The target was a bacterial transcriptional activator domain-containing protein from Paenibacillaceae, possibly a single domain of it.

Target sequence: MGGNAVLAAGSLQRILAIAPESETDGRELIKLHLEAGNRNEALRVYWQLEQFIRDELGVAMEEETVRLYQQMRHQG

Starting antibody Fv, numbered sequentially along each chain: VH: QVQLVQSGAELKKPGASVKLSCKASGYTFGFYDLSWVKQATGQGLEWIGEIYVRIGSAYYNEKFKGRATLTADKSTSTAYMELRSLRSEDSAVYFCAREEYAPELFIWGTGTTVTVSS VL: DIQMTQSPSSLSASVGDRVTITCKASDHEVILLAWYQQKPGQAPRLLISGVSTLQTGVPSRFSGSGTGKDYTLTISSLQPEDFATYYCQQFQGGTFTFGGGTKVEIK

This is the structural model for those sequences.
Amino acid sequence: MGGNAVLAAGSLQRILAIAPESETDGRELIKLHLEAGNRNEALRVYWQLEQFIRDELGVAMEEETVRLYQQMRHQG
Amino acid sequence: QVQLVQSGAELKKPGASVKLSCKASGYTFGFYDLSWVKQATGQGLEWIGEIYVRIGSAYYNEKFKGRATLTADKSTSTAYMELRSLRSEDSAVYFCAREEYAPELFIWGTGTTVTVSS
Amino acid sequence: DIQMTQSPSSLSASVGDRVTITCKASDHEVILLAWYQQKPGQAPRLLISGVSTLQTGVPSRFSGSGTGKDYTLTISSLQPEDFATYYCQQFQGGTFTFGGGTKVEIK
Repeated sequence: MGGNAVLAAGSLQRILAIAPESETDGRELIKLHLEAGNRNEALRVYWQLEQFIRDELGVAMEEETVRLYQQMRHQG
Repeated sequence: QVQLVQSGAELKKPGASVKLSCKASGYTFGFYDLSWVKQATGQGLEWIGEIYVRIGSAYYNEKFKGRATLTADKSTSTAYMELRSLRSEDSAVYFCAREEYAPELFIWGTGTTVTVSS
Repeated sequence: DIQMTQSPSSLSASVGDRVTITCKASDHEVILLAWYQQKPGQAPRLLISGVSTLQTGVPSRFSGSGTGKDYTLTISSLQPEDFATYYCQQFQGGTFTFGGGTKVEIK
């Protein structure tokens, strides 16, 4: 992960610690991890976001976020 | 209470098709994805694939691609697995299971026995 | 092609014995690993998630450990209800791969 991407990922992680329901920021962090080749970290971001949205807020994930998950989960 | 209730036993001839159902209750069906798992008699577990219930798309184990079709009906909270061109080695118990957030299979269905014989 | 090599395929043990079951991933990076118990005629039951996290209702005599490619399920003092078949499972490459299973039988 390049220097700018590392800083952006760190900032988004801090934002998600304060606003864990933000699927927009969650998708951005996922994409940064994927760009850096850190697919497992991207998956962990999704699972943490899903847990909060589903278990704490009691609502479904946005379809856009689920499509991103399916795409990254099955990339070989 | 969360439940996955599966359809009853099936007896089929080689070459036929079978469509198994998995009815969910006790939770919001579109919140979770589902896996299907095969277990032949006295054998281990084999993952067939999964259905992303929220968006209606599926992913398959290579071994079952082209023969298996996974679908979900949100209006009845029911997932389906159709297996075509049945062979004797398709005789097995088939489970549906709910994927948790770190996609482990915590809630399992009751299982459906499929017997393929001449 | 991702594989899980589980050993032993079966073992005989007495109540009170310490039982150890191992799974080895073939060749890959970071793995979510789970352990399941299955009794005849029943669906599998999730025992351990995330390598070492006990599921609610699972007795503390069960523990999981491991890193890299090598993972272990331990039953510290085998009880009569523990005679069953055990499966490891990894999530990797978007798919689930199960070990071949370990049948734990009464000696």

All structures and binding outcomes described here were computational predictions, and none was measured experimentally.

The first design made the heavy-chain change Tyr52Lys in CDR-H2. The tyrosine had packed against target Val66, Tyr69, Gln70 and His74 and hydrogen-bonded to Arg73 and His74. The change was predicted to be very harmful and was dropped. No reliable binding pose emerged, plausibly because lysine gave up the ring's packing and brought a positive charge near target Arg73.

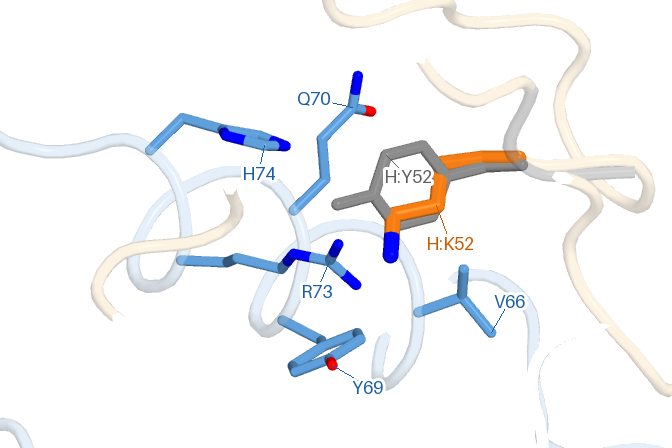
Heavy-chain Tyr52Lys is overlaid on the earlier pose near target Val66, Tyr69, Gln70, Arg73 and His74, with the old side chain gray, the new one orange and target residues blue. These views use one predicted model apiece and draw its polar contacts as dashes; the discussion ignores those that don't recur across predictions.

Heavy-chain Tyr32Arg replaced a CDR-H1 tyrosine that lay against target Arg54 and hydrogen-bonded to it. The modelled interaction got weaker, so the starting sequence remained the working design. The arginine still touched target Arg54, but the hydrogen bond was gone and like charges now sat together. Both probably counted against it, despite a new hydrogen bond between heavy-chain Tyr101 and target Asp55.

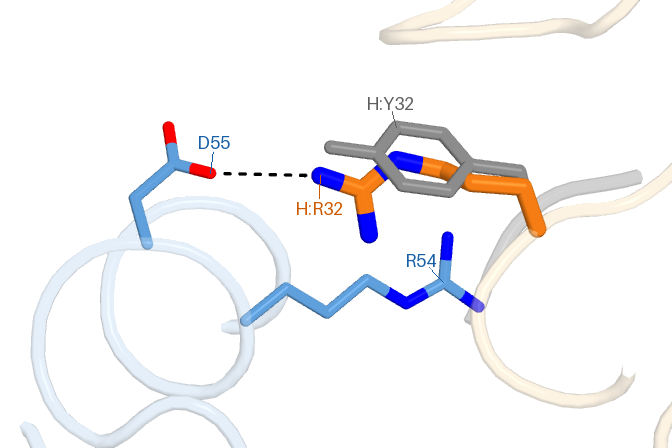
Heavy-chain Tyr32Arg is shown with target Arg54 and Asp55.

In CDR-L3, light-chain Gly93Leu added a side chain where glycine had only grazed target Arg39 and Arg73. This was predicted to be harmless but brought no gain, and was not kept. Leucine made the same marginal contacts, suggesting that it found no surface to settle against.

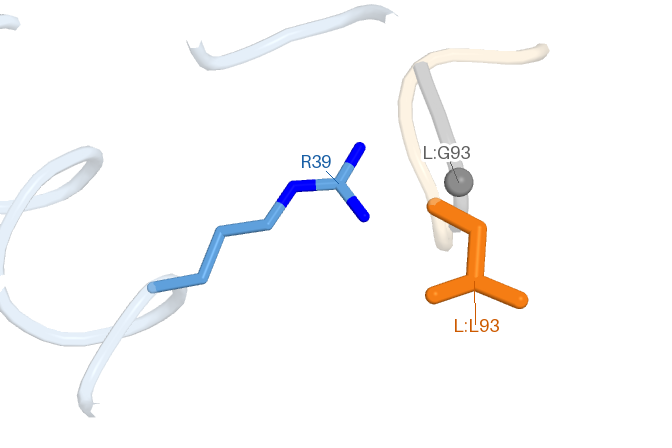
Light-chain Gly93Leu is shown with target Arg39.

Heavy-chain Ala102Pro altered a CDR-H3 residue that made only slight contact with target Trp47. The change was predicted to be helpful and entered the working design. Proline packed against the tryptophan. Its ring stacks well on aromatic side chains and restricts the backbone, and either property may have helped in the loop as it then stood.

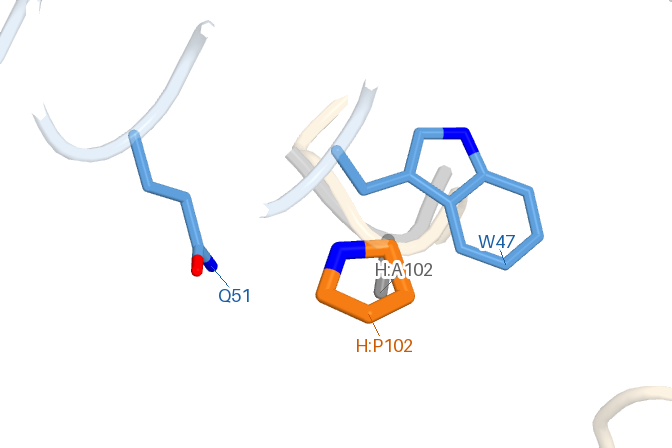
Heavy-chain Ala102Pro is shown with target Trp47 and Gln51.

The next design carried light-chain Gln92Leu, at a CDR-L3 position with no persistent target contact. The modelled interaction was essentially unchanged, and glutamine was retained. Leucine did not engage the target either, which probably explained why its greater hydrophobicity mattered so little.

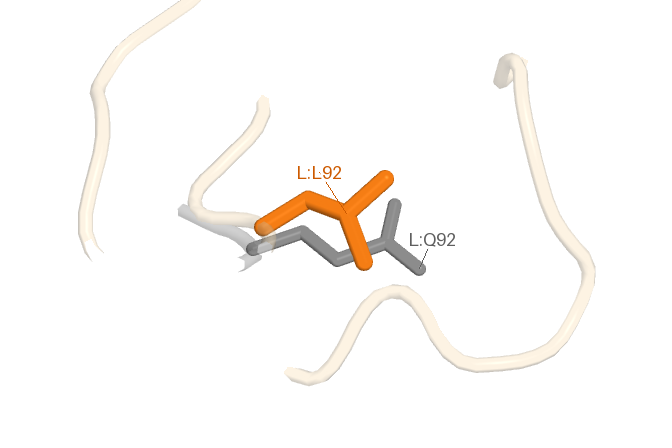
Light-chain Gln92Leu is shown, with no target residue close enough to be drawn.

Heavy-chain Tyr59Gly removed a CDR-H2 ring that rested on target His74. The change was predicted to be harmless, though no improvement, and was set aside. Glycine scarcely reached His74. The backbone of heavy-chain Ala58 gained a hydrogen bond to target Gln70, while heavy-chain Glu99 lost its salt bridge to target Arg73. The ring appeared dispensable, although these shifts may have offset each other.

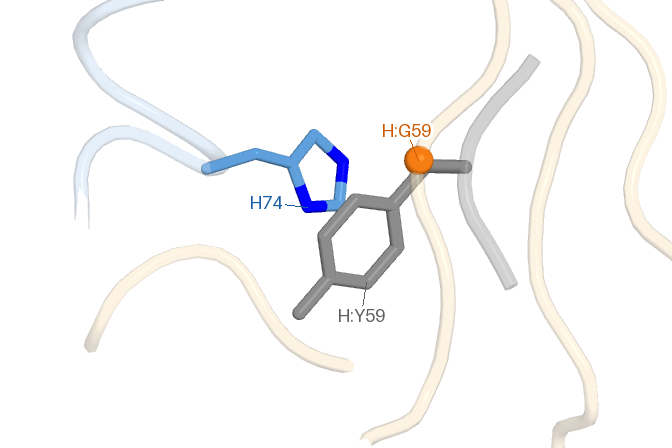
Heavy-chain Tyr59Gly is shown with target His74.

Heavy-chain Tyr52Trp enlarged the ring that, in the working design, packed on target Tyr69, Gln70 and His74 and hydrogen-bonded to His74. The modelled interaction got much weaker, and tyrosine stayed. Tryptophan also reached target Val66 and Arg73 but lacked the hydrogen bond. Nearby, heavy-chain Arg54 left target Ala60, Met61 and Glu63 for Tyr46 and Glu50. The bulkier ring seemed to disturb the seating of CDR-H2, so wider contact did not mean a better fit.

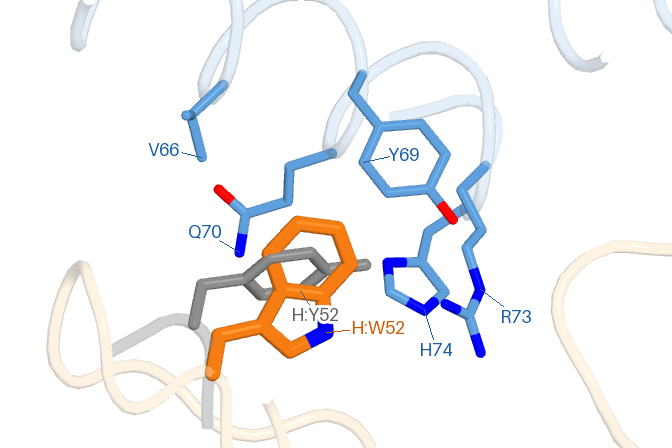
Heavy-chain Tyr52Trp is shown with target Val66, Tyr69, Gln70, Arg73 and His74.

Heavy-chain Arg54Ile replaced an arginine that packed on target Ala60, Glu63 and Val66, hydrogen-bonded to the Met61 backbone and formed a salt bridge with Glu63. Predicted binding stayed about level, and the change was not adopted. Isoleucine kept the packing on Ala60 and Glu63, and heavy-chain Tyr52 picked up target Val66. The arginine's polar bonds may have added little, as is common where water competes for them.

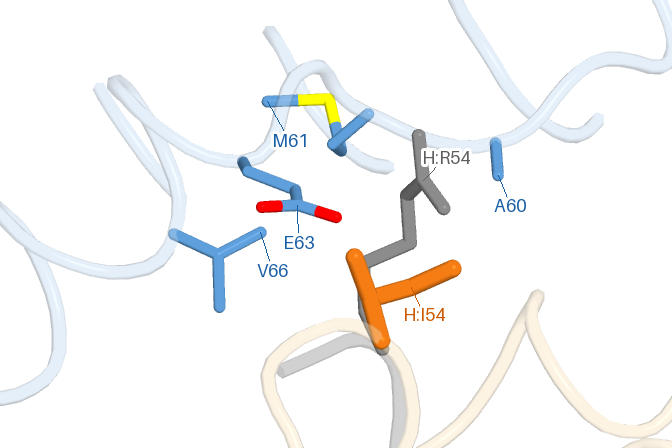
Heavy-chain Arg54Ile is shown with target Ala60, Met61, Glu63 and Val66.

Heavy-chain Tyr52Leu put an aliphatic side chain in place of the ring contacting target Tyr69, Gln70 and His74. It was predicted to be harmful and was discarded. Leucine packed on Tyr69 and Gln70 but lost His74, and heavy-chain Glu50 also lost its hydrogen bond to that histidine. Together with the lysine and tryptophan results, this suggested that the site depended on tyrosine's particular size and hydroxyl group.

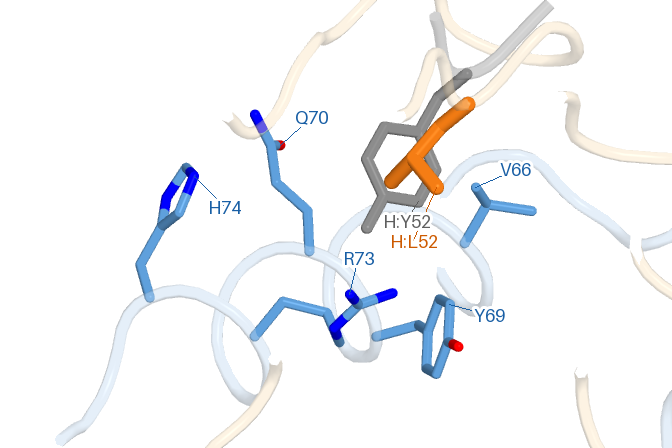
Heavy-chain Tyr52Leu is shown with target Val66, Tyr69, Gln70, Arg73 and His74.

In CDR-H3, heavy-chain Tyr101Ala trimmed a residue that packed against target Trp47, Glu50 and Tyr69. The modelled interaction got stronger, and the change joined Pro102 in the working design. Alanine still touched Trp47 and Glu50 and met Gln51 instead of Tyr69, while heavy-chain Tyr32 gained a hydrogen bond to target Asp55. The small side chain may have let the loop sit more comfortably against this helix.

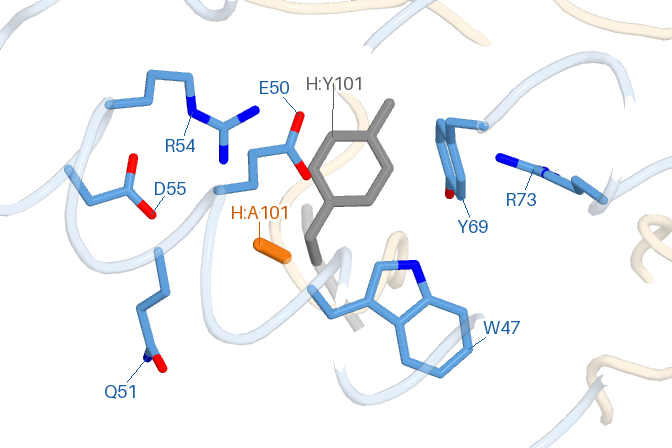
Heavy-chain Tyr101Ala is shown with target Trp47, Glu50, Gln51, Arg54, Asp55, Tyr69 and Arg73.

Light-chain Phe91Tyr added a hydroxyl to a CDR-L3 ring that packed on target Trp47 and Arg73. The change was predicted to be harmless, without benefit, and phenylalanine was kept. Tyrosine only brushed Arg73, and heavy-chain Glu99 lost its salt bridge to that residue. Gains elsewhere may have compensated, including a salt bridge between heavy-chain Arg54 and target Glu63 and a backbone hydrogen bond from light-chain Gln92 to target Arg39.

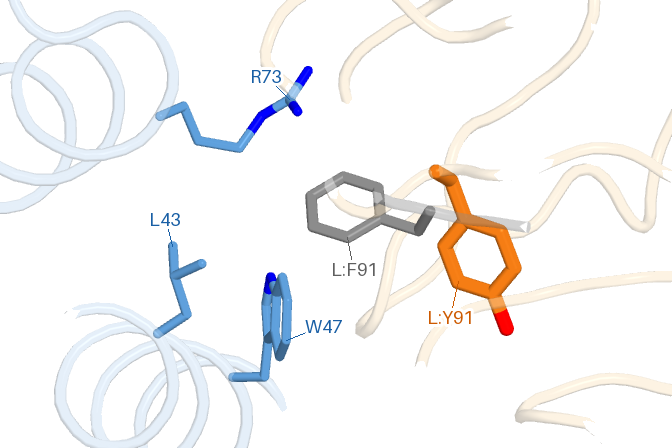
Light-chain Phe91Tyr is shown with target Leu43, Trp47 and Arg73.

Heavy-chain Pro102Ala restored the original residue where proline lay against target Trp47. The modelled interaction held at about the same strength, and proline remained in the working design. Alanine made no lasting target contact, while heavy-chain Tyr52 gained packing on target Val66. Proline's earlier advantage therefore seemed to depend on context, mattering less once its neighbour was Ala101.

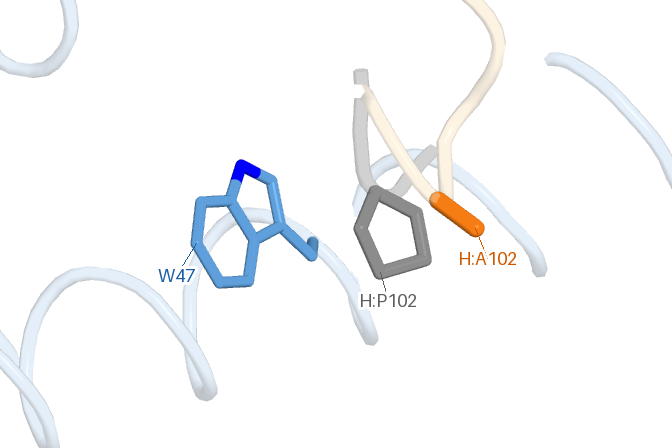
Heavy-chain Pro102Ala is shown with target Trp47.

Light-chain Ile31Asp introduced a charge in CDR-L1, where isoleucine packed against target Asn40 and Trp47. It was predicted to be neutral and was not carried forward. Aspartate gave up that packing and hydrogen-bonded to Asn40, apparently an even trade at a position with both polar and aromatic neighbours.

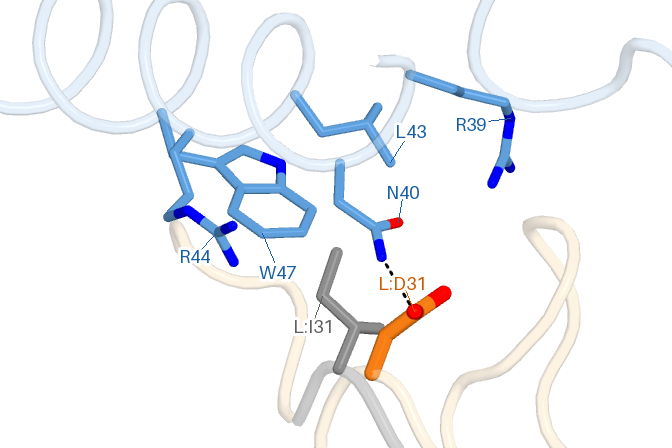
Light-chain Ile31Asp is shown with target Arg39, Asn40, Leu43, Arg44 and Trp47.

Heavy-chain Tyr59Thr substituted a small polar residue for the ring on target His74. Predicted binding changed little, leaving the working design as it was. Threonine maintained the His74 contact and hydrogen-bonded to target Gln70. As with glycine, the result suggested that this position did not need a large side chain.

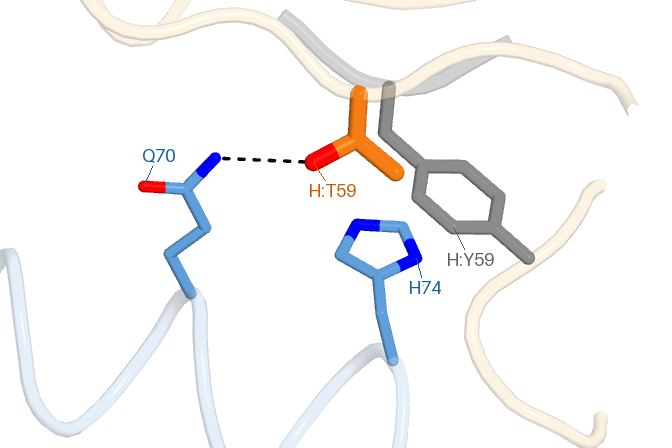
Heavy-chain Tyr59Thr is shown with target Gln70 and His74.

Light-chain Phe91Arg exchanged the ring against target Trp47 and Arg73 for a positively charged side chain. The modelled interaction got weaker, and the change was rejected. Arginine made no stable target contact. Heavy-chain Glu99 and light-chain Gly94 lost bonds to target Arg73, and light-chain Ile31 came away from Trp47, although light-chain Gln92 and Gly93 gained backbone hydrogen bonds. Since tyrosine had been tolerated, the likely cause was the missing aromatic ring or the positive charge near target Arg73.

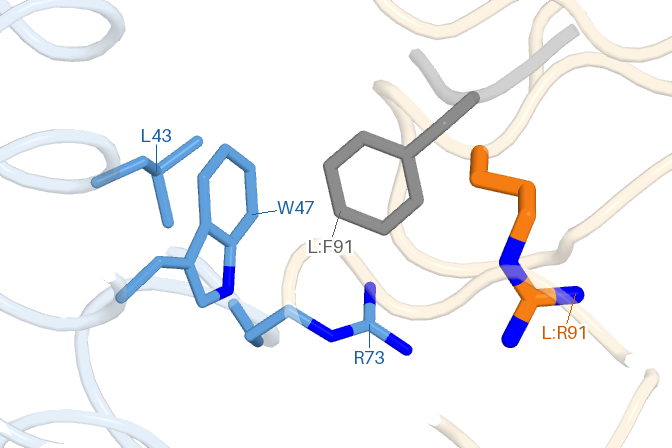
Light-chain Phe91Arg is shown with target Leu43, Trp47 and Arg73.

Light-chain Leu32Ser shortened a CDR-L1 residue that sat against target Trp47. This was predicted to be harmful, so leucine was retained. Serine no longer held contact with the target, and heavy-chain Ala101 lost its packing on target Glu50. A small polar residue was probably unable to replace leucine's hydrophobic cover of the tryptophan.

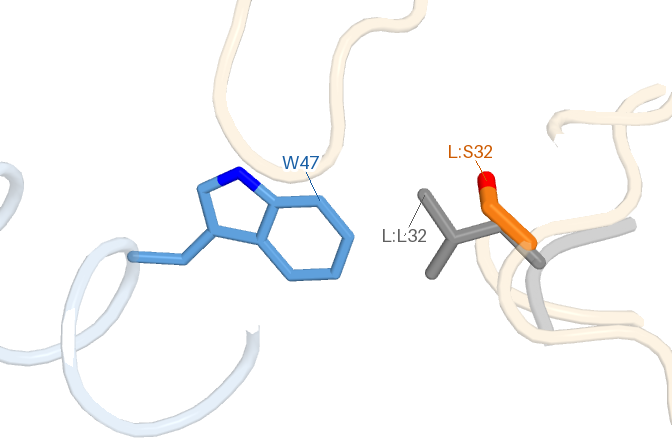
Light-chain Leu32Ser is shown with target Trp47.

Heavy-chain Glu100Leu removed a negative charge from CDR-H3, at a residue that only skimmed target Glu50 and Arg54. The modelled interaction got weaker, and glutamate stayed. Leucine found no consistent partner, and heavy-chain Tyr32 lost its hydrogen bond to target Asp55. Direct contacts explained little here, but glutamate may have attracted target Arg54 from a distance or supported the loop's shape.

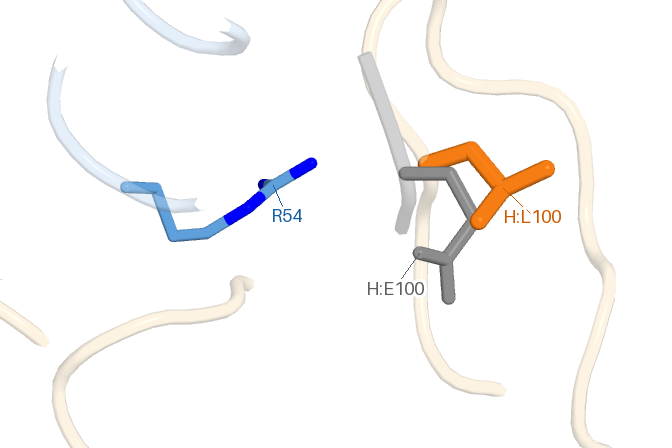
Heavy-chain Glu100Leu is shown with target Arg54.

Heavy-chain Tyr32Asp placed an acid where tyrosine packed on target Arg54 and hydrogen-bonded to Asp55. The change was predicted to be harmful and was not kept. Aspartate lost steady contact with the target, and heavy-chain Phe31 lost its packing on target Arg54, which instead formed a salt bridge with heavy-chain Glu100. Because both charges had fared worse here, the site appeared to favor tyrosine's ring and hydroxyl over charge pairing.

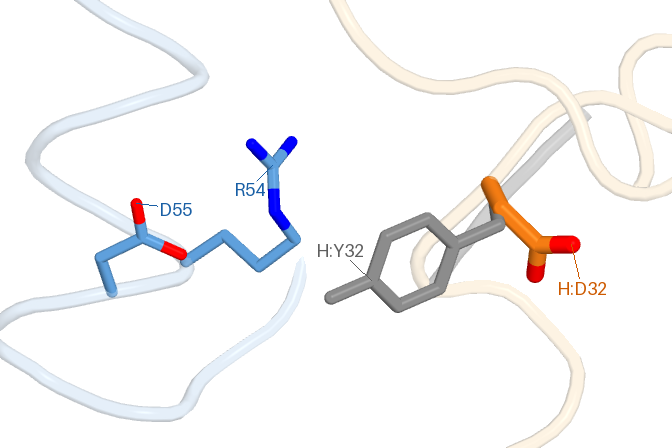
Heavy-chain Tyr32Asp is shown with target Arg54 and Asp55.

The best design overall carried heavy-chain Tyr101Ala + Ala102Pro. Its modelled interaction was much stronger than that of the starting antibody, and its interface was predicted with confidence.

Final sequence: VH: QVQLVQSGAELKKPGASVKLSCKASGYTFGFYDLSWVKQATGQGLEWIGEIYVRIGSAYYNEKFKGRATLTADKSTSTAYMELRSLRSEDSAVYFCAREEAPPELFIWGTGTTVTVSS VL: DIQMTQSPSSLSASVGDRVTITCKASDHEVILLAWYQQKPGQAPRLLISGVSTLQTGVPSRFSGSGTGKDYTLTISSLQPEDFATYYCQQFQGGTFTFGGGTKVEIK

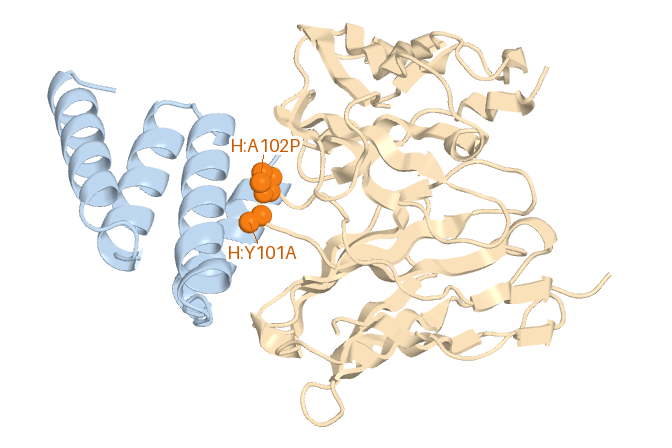
The whole final complex is shown with the target pale blue, the binder pale orange and the side chains that differ from the start as orange spheres.

The predictions favored a binder that gripped the target helix bearing Tyr69, Gln70, Arg73 and His74 with tyrosine at heavy-chain 52, the most sensitive position tested. Heavy-chain Glu50 and Glu99 paired with target Arg73, and the light-chain Gly94 backbone hydrogen-bonded to it, though these positions were not varied. Around target Trp47, the models preferred hydrophobic leucine at light-chain 32, an aromatic ring at light-chain 91 and small alanine at heavy-chain 101. Proline at heavy-chain 102 helped beside Tyr101 but appeared optional beside Ala101. Near target Arg54 and Asp55, they favored tyrosine at heavy-chain 32 and glutamate at heavy-chain 100, with the unvaried heavy-chain Phe31 covering the adjoining target loop.

Heavy-chain 54 and 59 and light-chain 31, 92 and 93 tolerated the replacements tried, without predicted gain. The changes to avoid, according to the models, were a larger, aliphatic or positive residue at heavy-chain 52, either charge at heavy-chain 32, arginine at light-chain 91, a small polar residue at light-chain 32, and a hydrophobic replacement for the acid at heavy-chain 100.